Client: The target is a protein-tyrosine-phosphatase from Pseudomonadota: MFNRILLVCVGNICRSPTAEHLLRESLPGSGIAIASAGISALVGHPIESTALAILGDHGHRPPPHRARQLNRELIHEANLVLVMEHGQIQDVIRLSPEARGKTFLLGKWLHNLEIPDPYRKGPEAFEHSYRLIERAVSSWAGRLRPRRQQVPGQPGQSA

The starting design is a 64-residue minibinder: PTFEQEIVAQLQADSYRKLMERLRRQIRENPGDGRLRARLKRDLRLLLAAYRKFMRALRRARAQ

Where do they meet?

Consultant: Binder helix 1 lies across target Phe2, Phe104, Trp109 and Trp140, stretching from Arg143 to Arg100. Helix 2 touches target Glu98 and Met1. All structures and binding effects here are computed from modelled interfaces, not measured.

Client: In the first trial, does p.Ala50Leu retain, exceed or fall short of the starting design's binding?

Consultant: It is predicted to fall far short. Ala50, in helix 2, rests against target Glu98, and with leucine no reliable pose emerges. A greasier side chain may suit that charged neighbour poorly. Alanine stays.

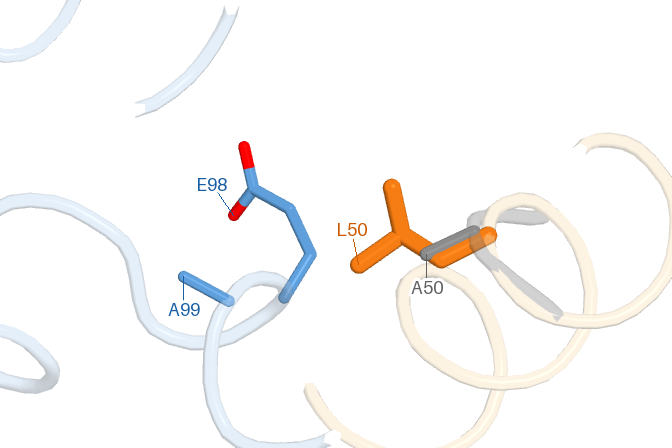
The p.Ala50Leu variant is overlaid on the earlier pose, with the old side chain gray, the new one orange, and target Glu98 and Ala99 blue. Throughout, dashed lines are the polar contacts of just the one model drawn; the text follows the consensus of the predictions, so the two can differ.

Client: How does p.Pro1Met bind compared with the start?

Consultant: More tightly, by prediction. Neither residue at the binder's N-terminal tip holds a steady target contact in this comparison, so the contacts don't explain the gain. This becomes the best design so far.

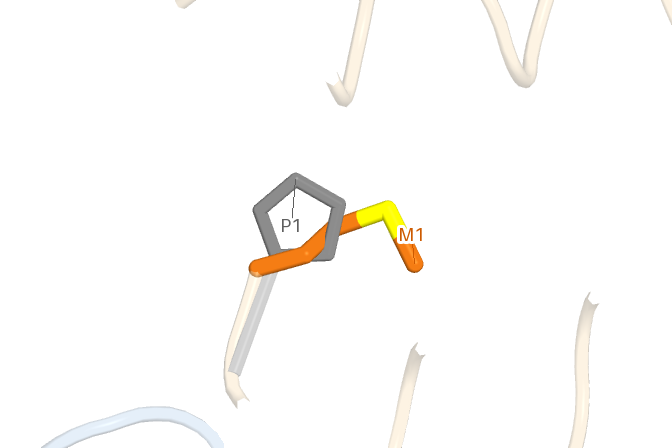
The p.Pro1Met edit is shown, with no target residue near enough to draw.

Client: Is p.Val8Trp + p.Leu46His an upgrade or a downgrade?

Consultant: A large predicted downgrade, so both are dropped. Binder Val8 nestles among target Phe2, Trp140 and Arg143, while Leu46 meets target Glu98. The variant cannot be placed with confidence. Tryptophan may overfill valine's space, though either edit could be responsible.

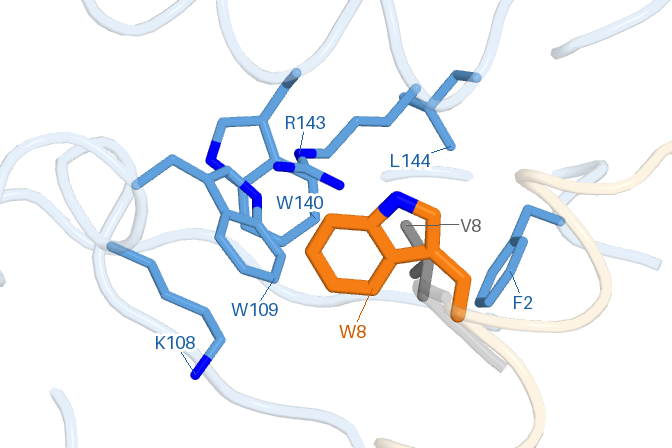
The p.Val8Trp edit appears with target Phe2, Lys108, Trp109, Trp140, Arg143 and Leu144.

Client: How would you rate p.Leu19Trp + p.Leu48Ala?

Consultant: Strongly beneficial, the predictions suggest, and both carry forward. Binder position 19, in helix 1, lies against target Arg100 before and after, and a broad indole ring plausibly covers arginine better. Binder Arg22 also no longer sits near that like charge. Position 48 has no steady contact either way, but the edits' shares can't be separated.

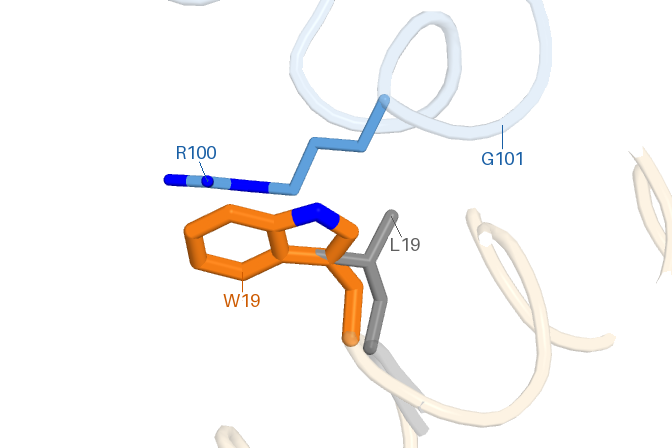
The p.Leu19Trp edit is drawn beside target Arg100 and Gly101.

Client: Does p.Gln12His + p.Trp19Lys match, exceed or fall short of the best design so far?

Consultant: It is computed to fall far short, with no dependable pose, and is discarded. Binder Gln12 hydrogen-bonds to the backbone of target Asn79 and touches Phe104. Histidine may miss that bond, and lysine would bring positive charge toward target Arg100.

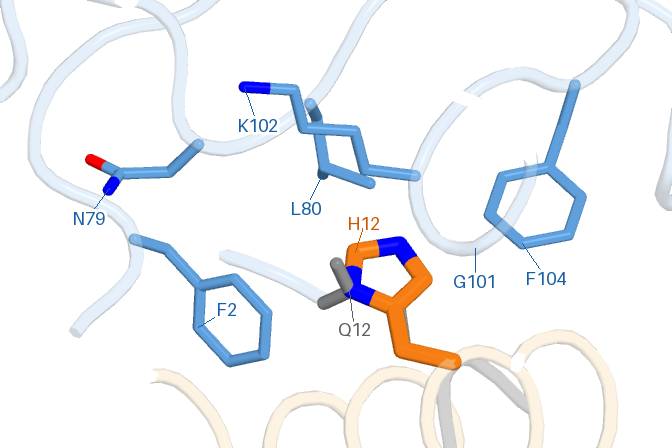
The p.Gln12His edit is overlaid on the earlier pose near target Asn79, Lys102 and Phe104.

Client: How does p.Gln12Asn alone bind?

Consultant: Far more weakly, by prediction, and without a convincing pose. Asparagine keeps the amide but is one carbon shorter, which suggests that reaching target Asn79 takes glutamine's length. Gln12 stays.

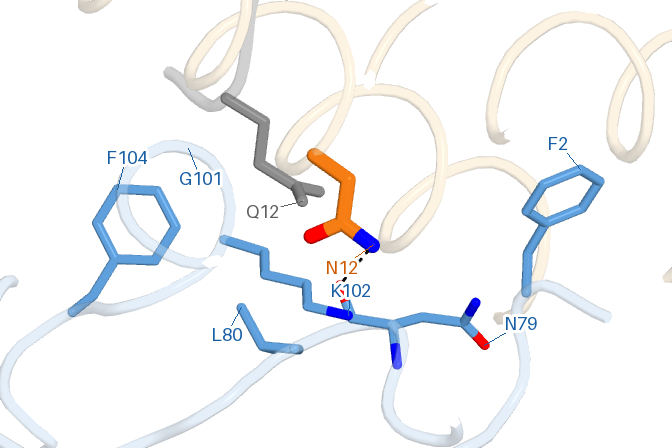
The p.Gln12Asn edit appears with target Asn79, Leu80, Lys102 and Phe104.

Client: Upgrade or downgrade for p.Trp19Asp + p.Phe54Leu?

Consultant: A steep computed downgrade, so neither is kept. Binder Trp19 covers target Arg100 and binder Phe54 meets target Met1; without those rings, the placement is uncertain. Aspartate could pair with arginine, but charge apparently cannot make up for the lost packing.

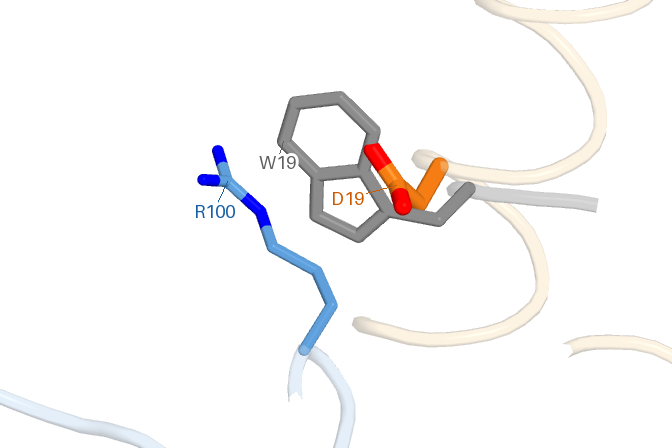
The p.Trp19Asp edit is shown beside target Arg100.

Client: How does p.Tyr16Ser rate?

Consultant: Most likely very harmful to modelled binding. Tyr16, in helix 1, lies over target Gly101, which serine only grazes. The pose shifts, rearranging contacts near the binder's N-terminus and breaking its Glu4 salt bridge to target Arg143. Glycine has no side chain, so a large partner is probably needed to fill the space. Tyrosine stays.

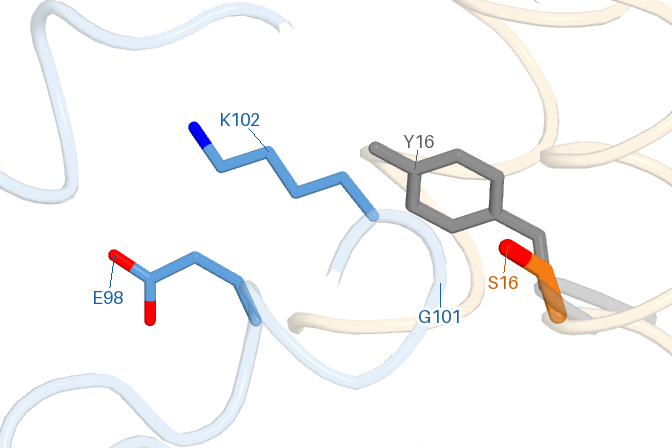
The p.Tyr16Ser edit is drawn with target Glu98, Gly101 and Lys102.

Client: Does p.Thr2Lys + p.Leu11His retain, gain or lose binding?

Consultant: It is predicted to lose a great deal, and is set aside. Binder Thr2 touches target Arg147, and Leu11 sits among target Phe104, Lys108 and Trp109. The variant has no trustworthy pose. Polar histidine may suit that largely hydrophobic patch badly, and lysine may repel Arg147.

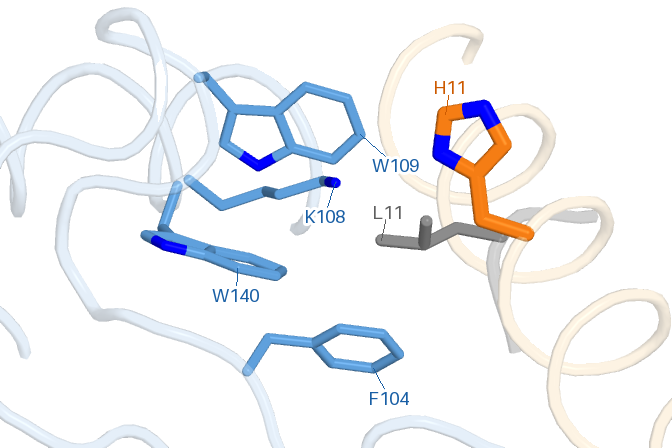
The p.Leu11His edit is overlaid on the earlier pose among target Phe104, Lys108, Trp109 and Trp140.

Client: How does p.Tyr16Thr + p.Trp19Asp compare?

Consultant: It is expected to bind much more weakly, so neither edit carries forward. The rings over target Gly101 and Arg100 both go, and no clear pose remains. Short polar side chains probably cover this stretch too thinly.

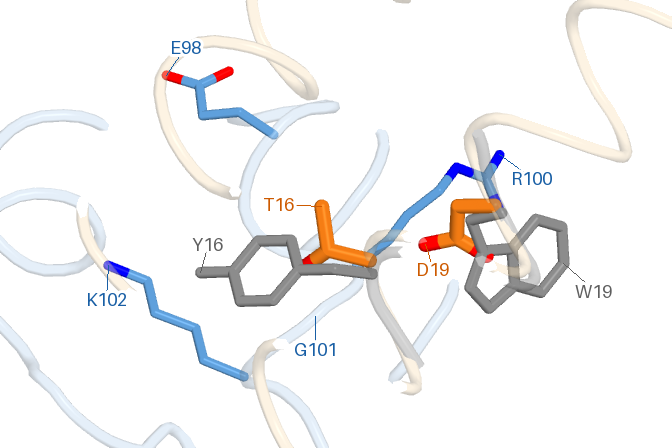
The p.Tyr16Thr + p.Trp19Asp variant is overlaid on the earlier pose with target Glu98, Arg100, Gly101 and Lys102.

Client: Is p.Arg42Lys + p.Leu47Phe a step up or down?

Consultant: A predicted step down, and it is not kept. In helix 2, Arg42 brushes target Pro97, while lysine holds no steady contact. Leu47 meets target Glu98, and phenylalanine reaches Pro97 and Arg100 too. Elsewhere, some contacts form, but binder Gln5 leaves target Phe2. Wider contact need not mean better fit.

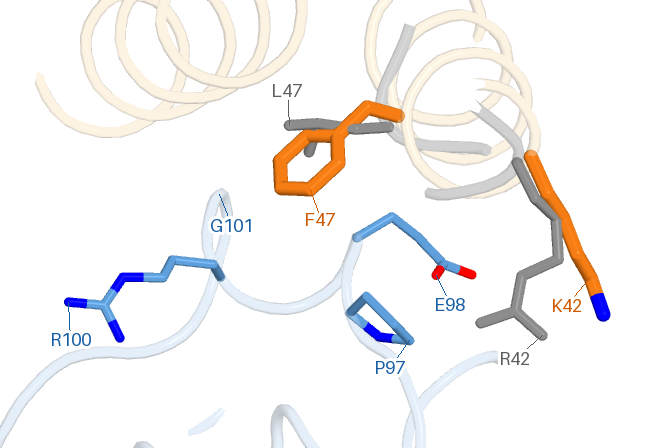
The p.Arg42Lys + p.Leu47Phe edits appear with target Pro97, Glu98, Arg100 and Gly101.

Client: What is your rating of p.Ala50Val?

Consultant: Very harmful, going by the prediction, so alanine remains. Valine still touches target Glu98, though binder Met1 loses a contact with target Met1 seen in the best design so far. As with leucine, a branched hydrophobic group may be unwelcome beside the carboxylate.

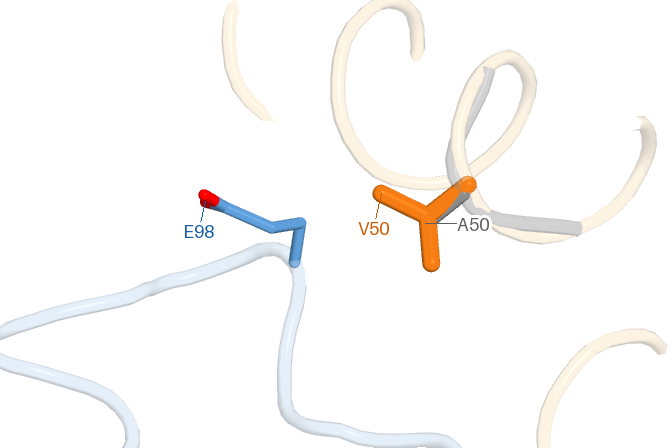
The p.Ala50Val edit is shown beside target Glu98.

Client: Does p.Met1Asp + p.Ala50His retain, exceed or fall short of the current binding?

Consultant: It roughly retains it in the predictions, leaving the best design so far unchanged. Aspartate gives up methionine's contacts with target Met1 and Arg147, while histidine keeps touching target Glu98. Binder Glu4 loses its salt bridge, but Gln5 gains hydrogen bonds to the backbone of target Met1 and Phe2. The edits may offset each other; still, size alone seems not to govern position 50.

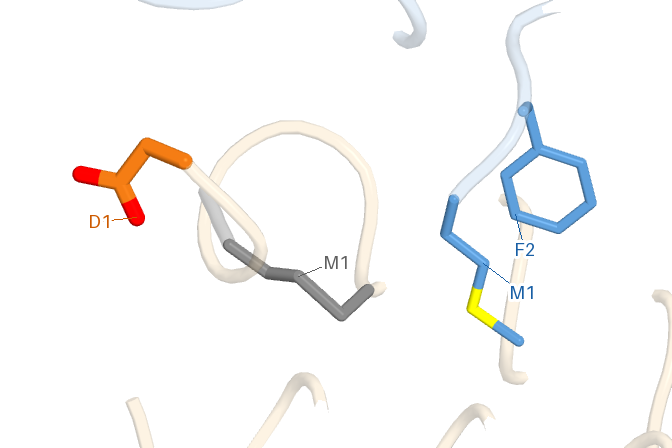
The p.Met1Asp edit is drawn with target Met1 and Phe2.

Client: Describe the binding of p.Gln5Glu + p.Leu11Ala.

Consultant: Much weaker, as modelled, so both are rejected. Binder Gln5 hydrogen-bonds to the backbone of target Arg143 and Leu144, which glutamate hardly reaches. Alanine only skims target Phe104, Lys108 and Trp109, where leucine fits closely. Losing either the amide donor or the hydrophobic bulk could account for it.

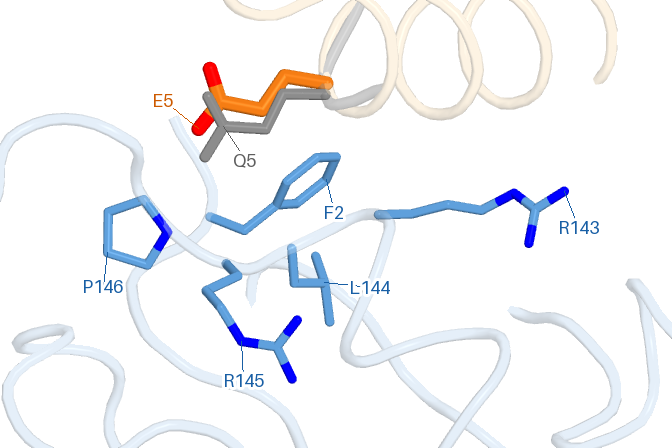
The p.Gln5Glu edit appears with target Phe2, Arg143, Leu144, Arg145 and Pro146.

Client: Is p.Glu4Trp + p.Leu47Thr an upgrade or a downgrade?

Consultant: A predicted upgrade, and both are adopted. Trp4 forfeits the salt bridge but still lies against target Arg143, perhaps through cation–π attraction. Thr47 keeps the contact with target Glu98 using a smaller, polar group. Binder Ser15 and Trp19 gain hydrogen bonds to the backbone of target Gly101 and Pro97, respectively. The trial isolates neither edit.

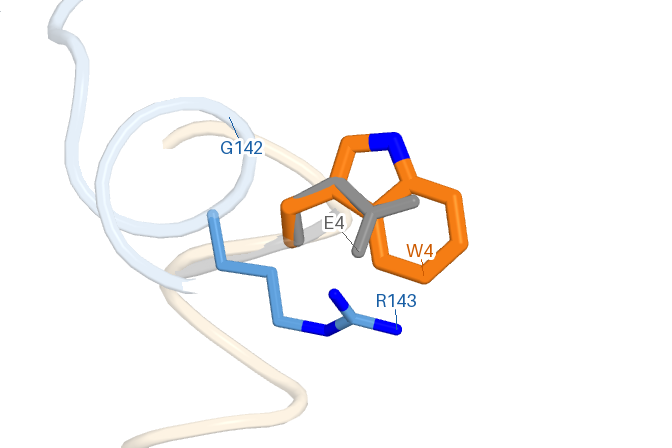
The p.Glu4Trp edit is shown with target Gly142 and Arg143.

Client: How do you rate p.Trp19Met + p.Asp43Glu?

Consultant: Most likely very harmful, with no reliable pose predicted, so neither stays. Binder Trp19 covers target Arg100 and hydrogen-bonds to the backbone of Pro97, which binder Asp43 also touches. Methionine offers neither a ring nor a side-chain donor, and the longer glutamate may crowd that spot.

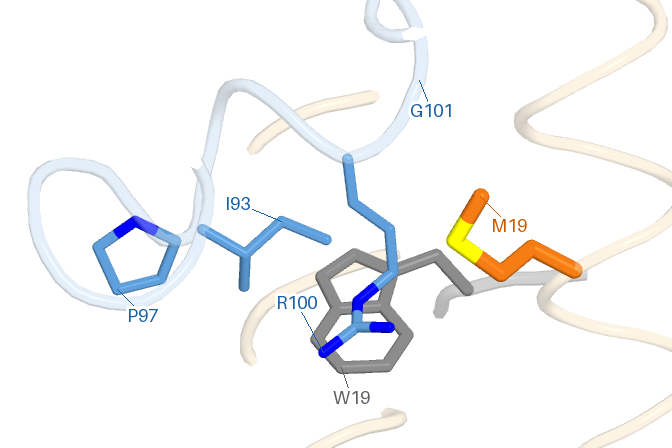
The p.Trp19Met edit is drawn with target Ile93, Pro97, Arg100 and Gly101.

Client: Which design is best overall?

Consultant: The one carrying p.Pro1Met + p.Glu4Trp + p.Leu19Trp + p.Leu47Thr + p.Leu48Ala, which has a confidently modelled interface and is predicted to bind far better than the start: MTFWQEIVAQLQADSYRKWMERLRRQIRENPGDGRLRARLKRDLRLTAAAYRKFMRALRRARAQ

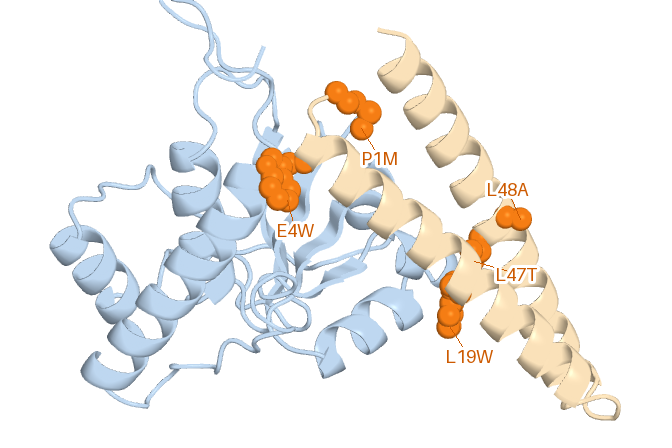
The whole final complex shows the target in pale blue, the binder in pale orange and the changed side chains as orange spheres.

Client: What does this target want from a binder?

Consultant: The predictions favor an interface carried mainly by helix 1. Aliphatic Val8 and Leu11 fill the target's aromatic patch, while Gln5, Gln12 and Ser15 hydrogen-bond to its backbone. Large rings at binder positions 4, 16 and 19 cover target Arg143, Gly101 and Arg100. On helix 2, they favor small Thr47 and Ala50 beside target Glu98, with Phe54 and Leu58 against target Met1.

They most clearly disfavor shortening Gln12, shrinking Tyr16, and placing leucine or valine at 50. Paired edits also caution, less conclusively, against bulk at 8, small or polar residues at 11, and removing the ring at 19.